# Editing a minibinder against a Yersiniaceae DUF7480 protein

The target is a DUF7480 domain-containing protein from Yersiniaceae.

Target sequence: MKAIILMFIFMLSGCLGDRIPWDIAEVKQSNGAVCIYSSEIGENFVFERLKIQKTGESKEFIANFTDKIYAKNRCLPMMDYQFVTNGEYNISFSVIDTYSGKRKVYAARFLDK

Starting minibinder: MPNPSFSEKKRYLFKLLLRIFRKLLAKGASKSKIRELKRLWRRWRRADDDQEANDLLYEMDNFYDSI

Modelled complex:
């Protein structure tokens, strides 16, 4: 039992760089700027949390939104995160419905150009 | 293109629980932190819809960051 659990932990550590399996956000890049968004987000949803991980690094950038920012028709604010040219990133963010408190999670992967 | 299934989300959340467990082992787990991991594990086992998966991801990420 314990040896099997340790083997699973060891095997899974190399696979945590996989795409985050939540709803797919769209990515547009132009002139060194990146816009991550989803057209499915409703009127009353606000951004809640952002997570950015550069592929190949274990450290994650995590930021909570303290101001109410409505997410409909709006690029995910990147909190002054500095992307590295040719770096690959896994990004996830949550939005929360201000009426119901229901949470939705979106994920994107992109290569910075 | 297609949104991931609930099963894919549940599998990812299990991998996240294991990542949390590894961090607790490395940092010297306190009794209260082990209790919280057990609580999240029980919630994960019972989770059966996307809303629970969304909430669990938020809470597990919070917990991981707090260790």

Every structure and binding outcome here is a prediction from a modelled interface, not a measurement.

1. Does R22A/D61P improve recognition of the target over the starting design, our first reference? No, predicted recognition worsens sharply, and no reliable bound structure emerges. In the reference, binder Arg22 only grazes target Ser13, while binder Asp61 forms a salt bridge with target Lys51. Proline removes that charge and may distort helix 3, though the two edits cannot be judged separately.

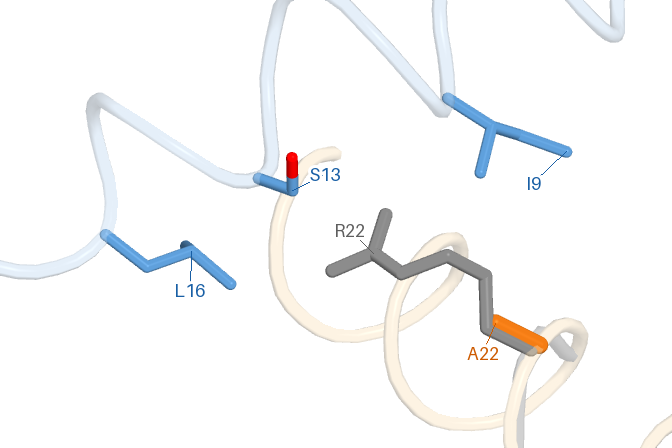
R22A laid onto the reference pose, with the old side chain in gray, the new one in orange, and target Ile9, Ser13 and Leu16 in blue. In every panel, a dashed line is a polar contact in that particular model; the description keeps to bonds found in a majority of the models.

2. Is R19L/A53V affinity-enhancing, affinity-reducing or neutral? It is predicted to be affinity-reducing. On binder helix 1, Leu19 keeps the arginine's contact with target Leu16 but cannot replace its salt bridge to target Glu60. On helix 3, Val53 meets target Trp22 more fully than alanine does. That gain may be outweighed by the losses, which include binder Lys9's salt bridge to target Asp23.

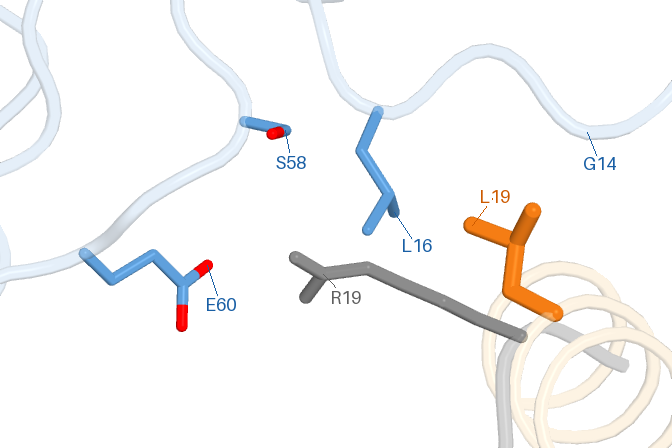
R19L with target Gly14, Leu16, Ser58 and Glu60.

3. Would the D55Q variant lose grip on the target? Yes, its predicted grip loosens greatly. Asp55, on binder helix 3, pairs with the positive charge of target Arg103. With neutral glutamine there, the binder has no well-defined placement, suggesting that this reference depends on the charge pair.

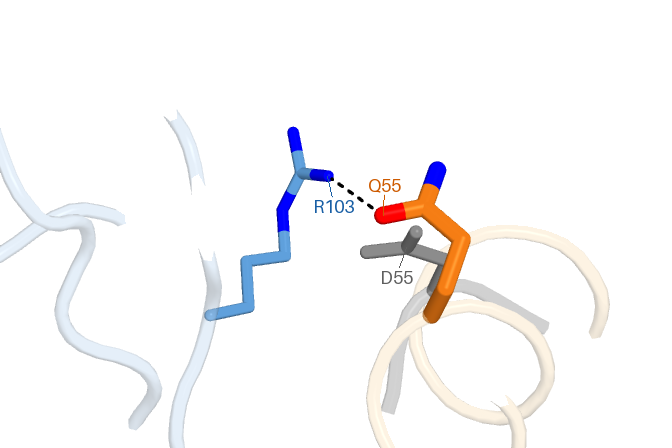
D55Q with target Arg103.

4. What does P2A/E8H do to complex formation? Complex formation is predicted to be disfavoured. Binder Ala2 loses proline's faint contact with target Ile24, and binder His8, like the glutamate before it, only skims the surface near target Pro21. The binder's Asn3 and Pro4 also let go of target Pro21, Trp22 and Asp23, so the cost may lie in unsettling the opening loop.

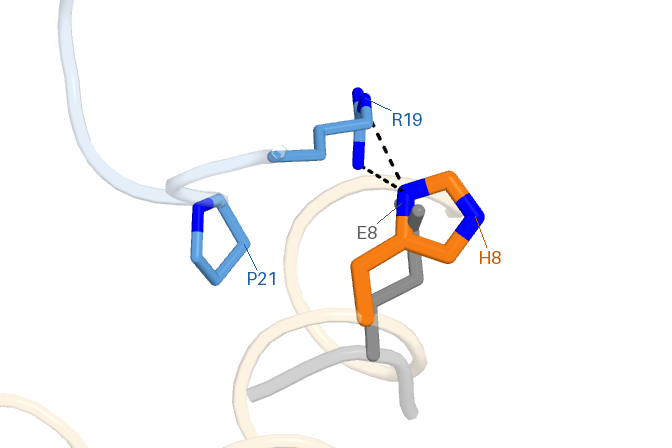
E8H with target Arg19 and Pro21.

5. Does L57Y/D61R confer improved recognition? No, modelled recognition is far worse, with no dependable pose to inspect. On the reference's helix 3, Leu57 nestles against target Trp22 and Val105, and binder Asp61 pairs with target Lys51. A bulkier ring at the first site and a reversed charge at the second could each be harmful.

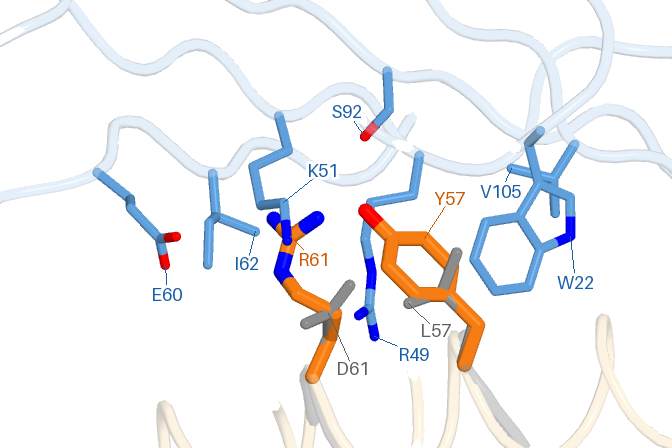
L57Y/D61R laid onto the reference pose, with target residues including Trp22, Arg49, Lys51 and Val105.

6. Does N62K enhance affinity, reduce it or leave it alone? The prediction is neutral, and the reference stays. On binder helix 3, Asn62 hydrogen-bonds to target Arg49, whereas lysine simply lies against it. Binder Asp61 gains a backbone hydrogen bond to that arginine, while binder Lys9 loses its salt bridge to target Asp23. These changes may roughly cancel.

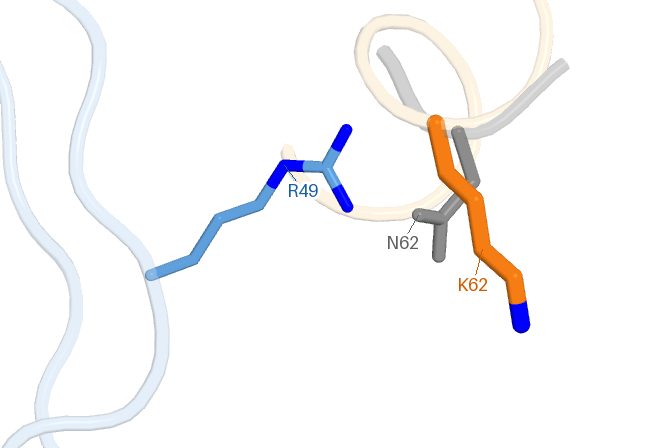
N62K with target Arg49.

7. If E8R/K9N/L18H were made, would it lose grip? Yes, its grip is expected to loosen severely, and the binding arrangement becomes uncertain. All three edits fall on binder helix 1. Glu8 is peripheral, but Lys9 engages target Trp22 and Asp23, and binder Leu18 covers the nonpolar target residues Ile9 and Leu12. Losing the lysine's charge or the leucine's greasy surface could explain the drop.

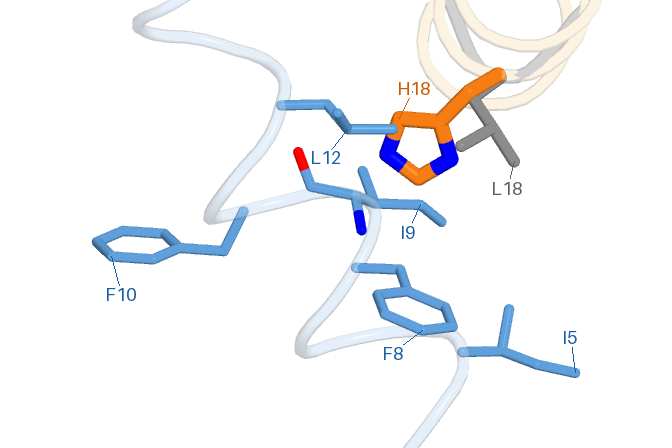
L18H laid onto the reference pose, with target Ile5, Phe8, Ile9, Phe10 and Leu12.

8. How does N54S/D55Q affect complex formation? It is predicted to be disfavoured. Binder Asn54 hydrogen-bonds to both target Trp22 and the backbone of target Arg103. The shorter serine still touches the arginine but makes neither bond, and binder Gln55 offers that arginine a hydrogen bond in place of a salt bridge. Helix 1 loses some packing too. The setback is smaller than with D55Q alone, so it cannot be pinned on serine.

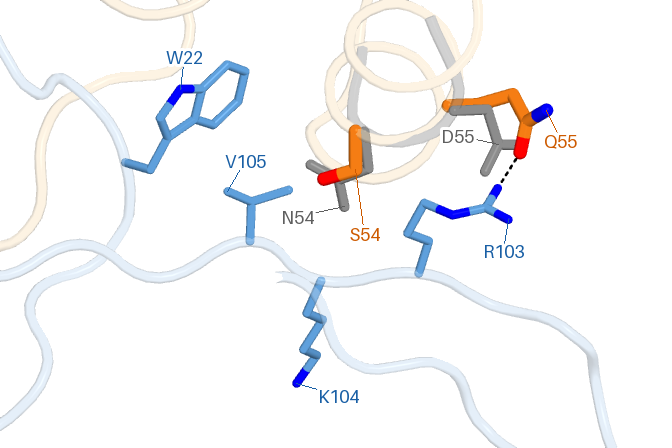
N54S/D55Q with target Trp22, Arg103, Lys104 and Val105.

9. Does L57Y on its own improve recognition? No, predicted recognition falls steeply. Binder Tyr57 keeps leucine's contacts with target Trp22 and Val105 and adds hydrogen bonds to target Lys51 and Ser92. Nearby, however, binder Asn54 loses its hydrogen bond to the tryptophan. The larger, more polar side chain may suit this nonpolar patch poorly despite its extra bonds.

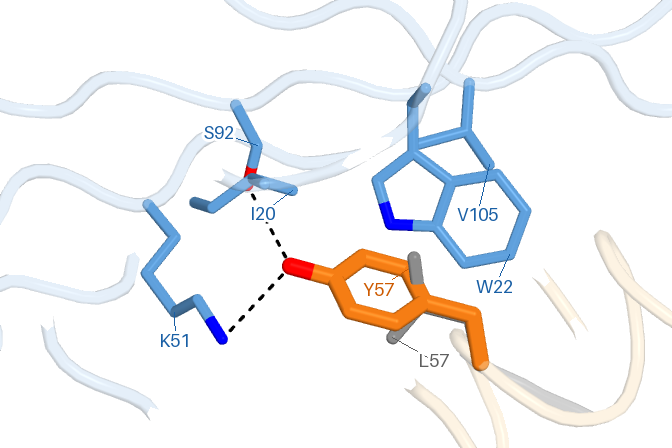
L57Y with target Ile20, Trp22, Lys51, Ser92 and Val105.

10. Is M1S affinity-enhancing, affinity-reducing or neutral? It is computed to be affinity-enhancing, and this variant becomes the reference. A small polar side chain replaces a long nonpolar one at the binder's N-terminus. Both merely brush target Ile24, so the contacts do not explain the gain.

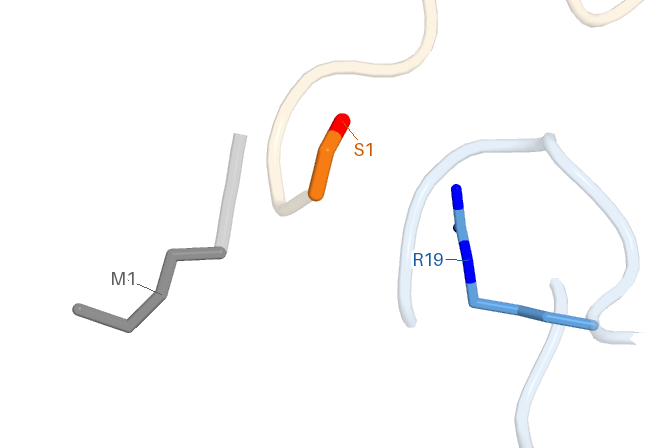
M1S near target Arg19, with the old binder laid onto the new pose.

11. Would L57Y, added alongside binder Ser1, cost the design its grip? Yes, the modelled grip loosens greatly. Tyrosine again takes over leucine's contacts with target Trp22 and Val105 and bonds to target Lys51 and Ser92. Binder Arg19 now sits near the like charge of that lysine. Binder Asn54 loses no bond this time, which makes tyrosine's own fit the likelier common cause.

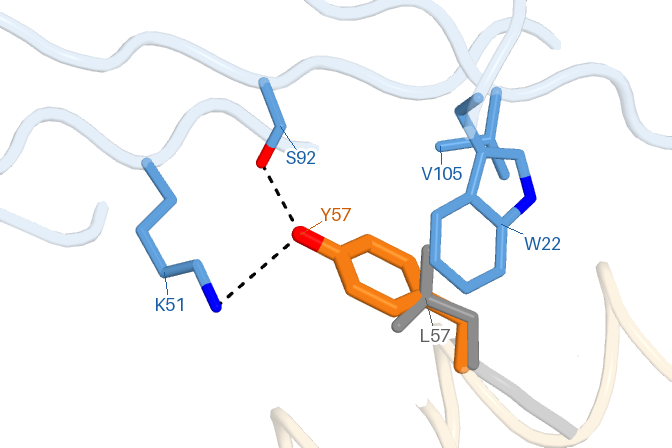
L57Y with target Trp22, Lys51, Ser92 and Val105.

12. What is the effect of K15R/D55Q/N62K on complex formation? It is predicted to be favoured, and all three edits join the reference. On helix 1, binder Arg15 gives up lysine's contact with target Leu16. Binder Gln55 rests against target Arg103 without the salt bridge, and binder Lys62 trades a hydrogen bond to target Arg49 for a glancing touch. Some other contacts go as well, but binder Ala53 and Asn54 gain packing on target Trp22 and Lys104, respectively. Helix 3 may be seated better, though no single edit can take the credit. D55Q, so costly alone, is accommodated in this combination.

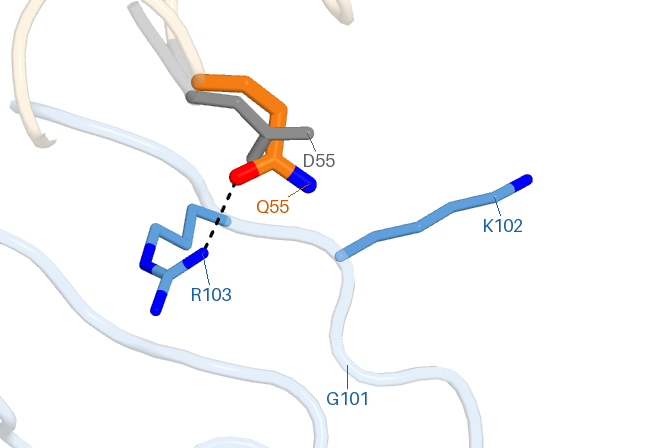
D55Q with target Gly101, Lys102 and Arg103.

13. Does P4F/K9N confer better recognition? No, predicted recognition is much worse, and the complex cannot be modelled with confidence. In the reference, binder Pro4 lies against target Pro21 and Trp22, while binder Lys9 touches that tryptophan and pairs with target Asp23. Swapping a compact, rigid loop residue for a bulky one while removing the charge probably disturbs this shared patch.

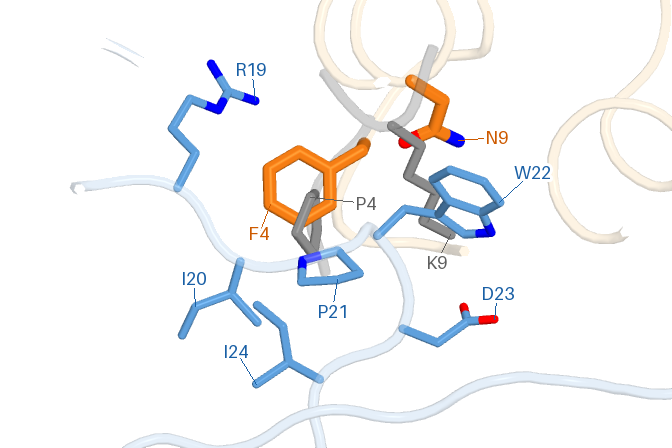
P4F/K9N with the target stretch from Arg19 to Ile24.

14. Should E59H/F63L be classed as enhancing, reducing or neutral for affinity? Enhancing, by prediction, and both helix 3 edits enter the reference. Neither original residue contacts the target consistently. Binder His59 now just reaches target Arg103, while binder Leu63 stays off the interface. The benefit may be indirect: binder Leu18 gains packing on target Leu12, and binder Gln55 hydrogen-bonds to the backbone of target Gly101, although binder Lys62 nears the like charge of target Arg49.

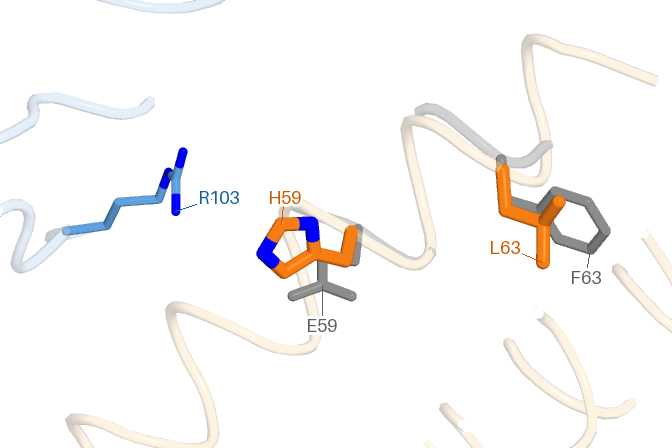
E59H/F63L with target Arg103.

15. Would S7E/R43A/L57Y lose grip on the target? Yes, its predicted grip loosens. Binder positions 7 and 43, on helices 1 and 2, make no lasting target contact before or after. Binder Tyr57 stays on target Trp22 and Val105 and adds a hydrogen bond to target Ser92, while binder Asp61 gains a salt bridge to target Arg49. These gains do not explain the decline, but its record alone makes tyrosine the main suspect.

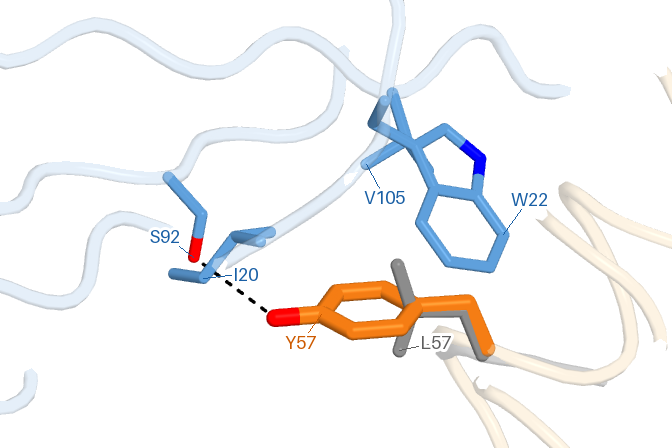
L57Y with target Ile20, Trp22, Ser92 and Val105.

16. What happens to complex formation with K10F/L57Y? It is predicted to be strongly disfavoured, with no convincing bound arrangement. Binder Lys10, on helix 1, has no regular partner on the target, so phenylalanine's role is unclear. Replacing the leucine that sits on target Trp22 and Val105 could be enough to account for the result.

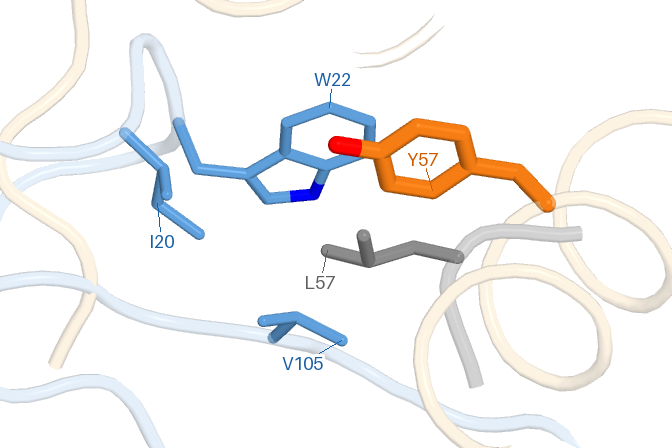
L57Y laid onto the reference pose, with target Ile20, Trp22 and Val105.

17. Does L37F/E52A/L57Y improve recognition? No, computed recognition worsens greatly, and the binder's placement is again unresolved. Binder Leu37, on helix 2, and Glu52, on helix 3, lie outside the reference's stable contacts. Their edits might affect the binder's fold, but tyrosine beside target Trp22 and Val105 is the simplest explanation.

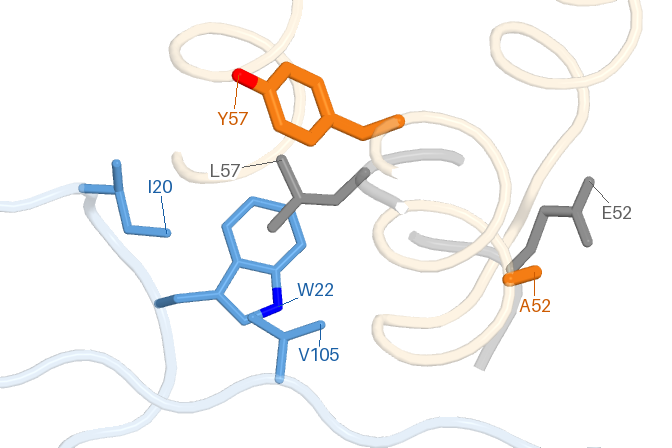
L57Y/E52A laid onto the reference pose, with target Ile20, Trp22 and Val105.

The best design overall is variant 14, which carries M1S/K15R/D55Q/E59H/N62K/F63L. Its predicted binding is far better than the starting design's, and its interface is modelled with confidence.

Final minibinder: SPNPSFSEKKRYLFRLLLRIFRKLLAKGASKSKIRELKRLWRRWRRADDDQEANQLLYHMDKLYDSI

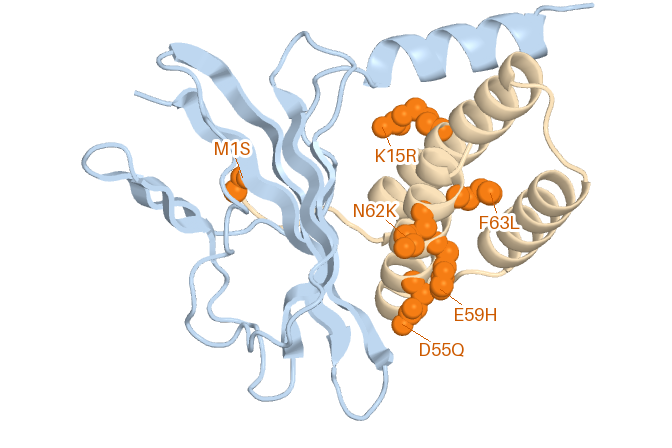
The final complex, with the target in pale blue, the binder in pale orange and the side chains that differ from the start as orange spheres.

The predictions favour a binder that surrounds target Trp22. The binder's Pro4, Tyr12, Leu13, Ala53 and Leu57 supply nonpolar surface around that ring. Binder Lys9 adds a long side chain whose charge reaches target Asp23, and binder Asn54 uses its amide to link the tryptophan with the backbone of target Arg103. Farther along helix 1, the hydrophobic Phe14 and Leu18 cover a patch formed by target Phe8 and Leu12. Several of these positions are never edited alone or at all, so their roles are inferred from the modelled contacts.

Along helix 3, the favoured design meets the target's Arg49 and Lys51 with the acidic Asp61 and Asp65, and lays the aromatic Tyr58 across target Glu48, Arg49 and Arg103. Binder position 55 keeps a polar side chain against target Arg103: aspartate fares far better in the starting background, while glutamine works alongside the other retained edits. Peripheral positions also deserve attention, since M1S and E59H/F63L improve predicted binding with little direct contact.

The clearest thing to avoid is tyrosine at binder position 57, where the predictions prefer leucine in every background tried, even when tyrosine adds hydrogen bonds. On the weaker evidence of combined edits, they also argue against removing the charge of binder Lys9, disturbing the loop around binder Pro4, or replacing binder Asp61 with proline or arginine.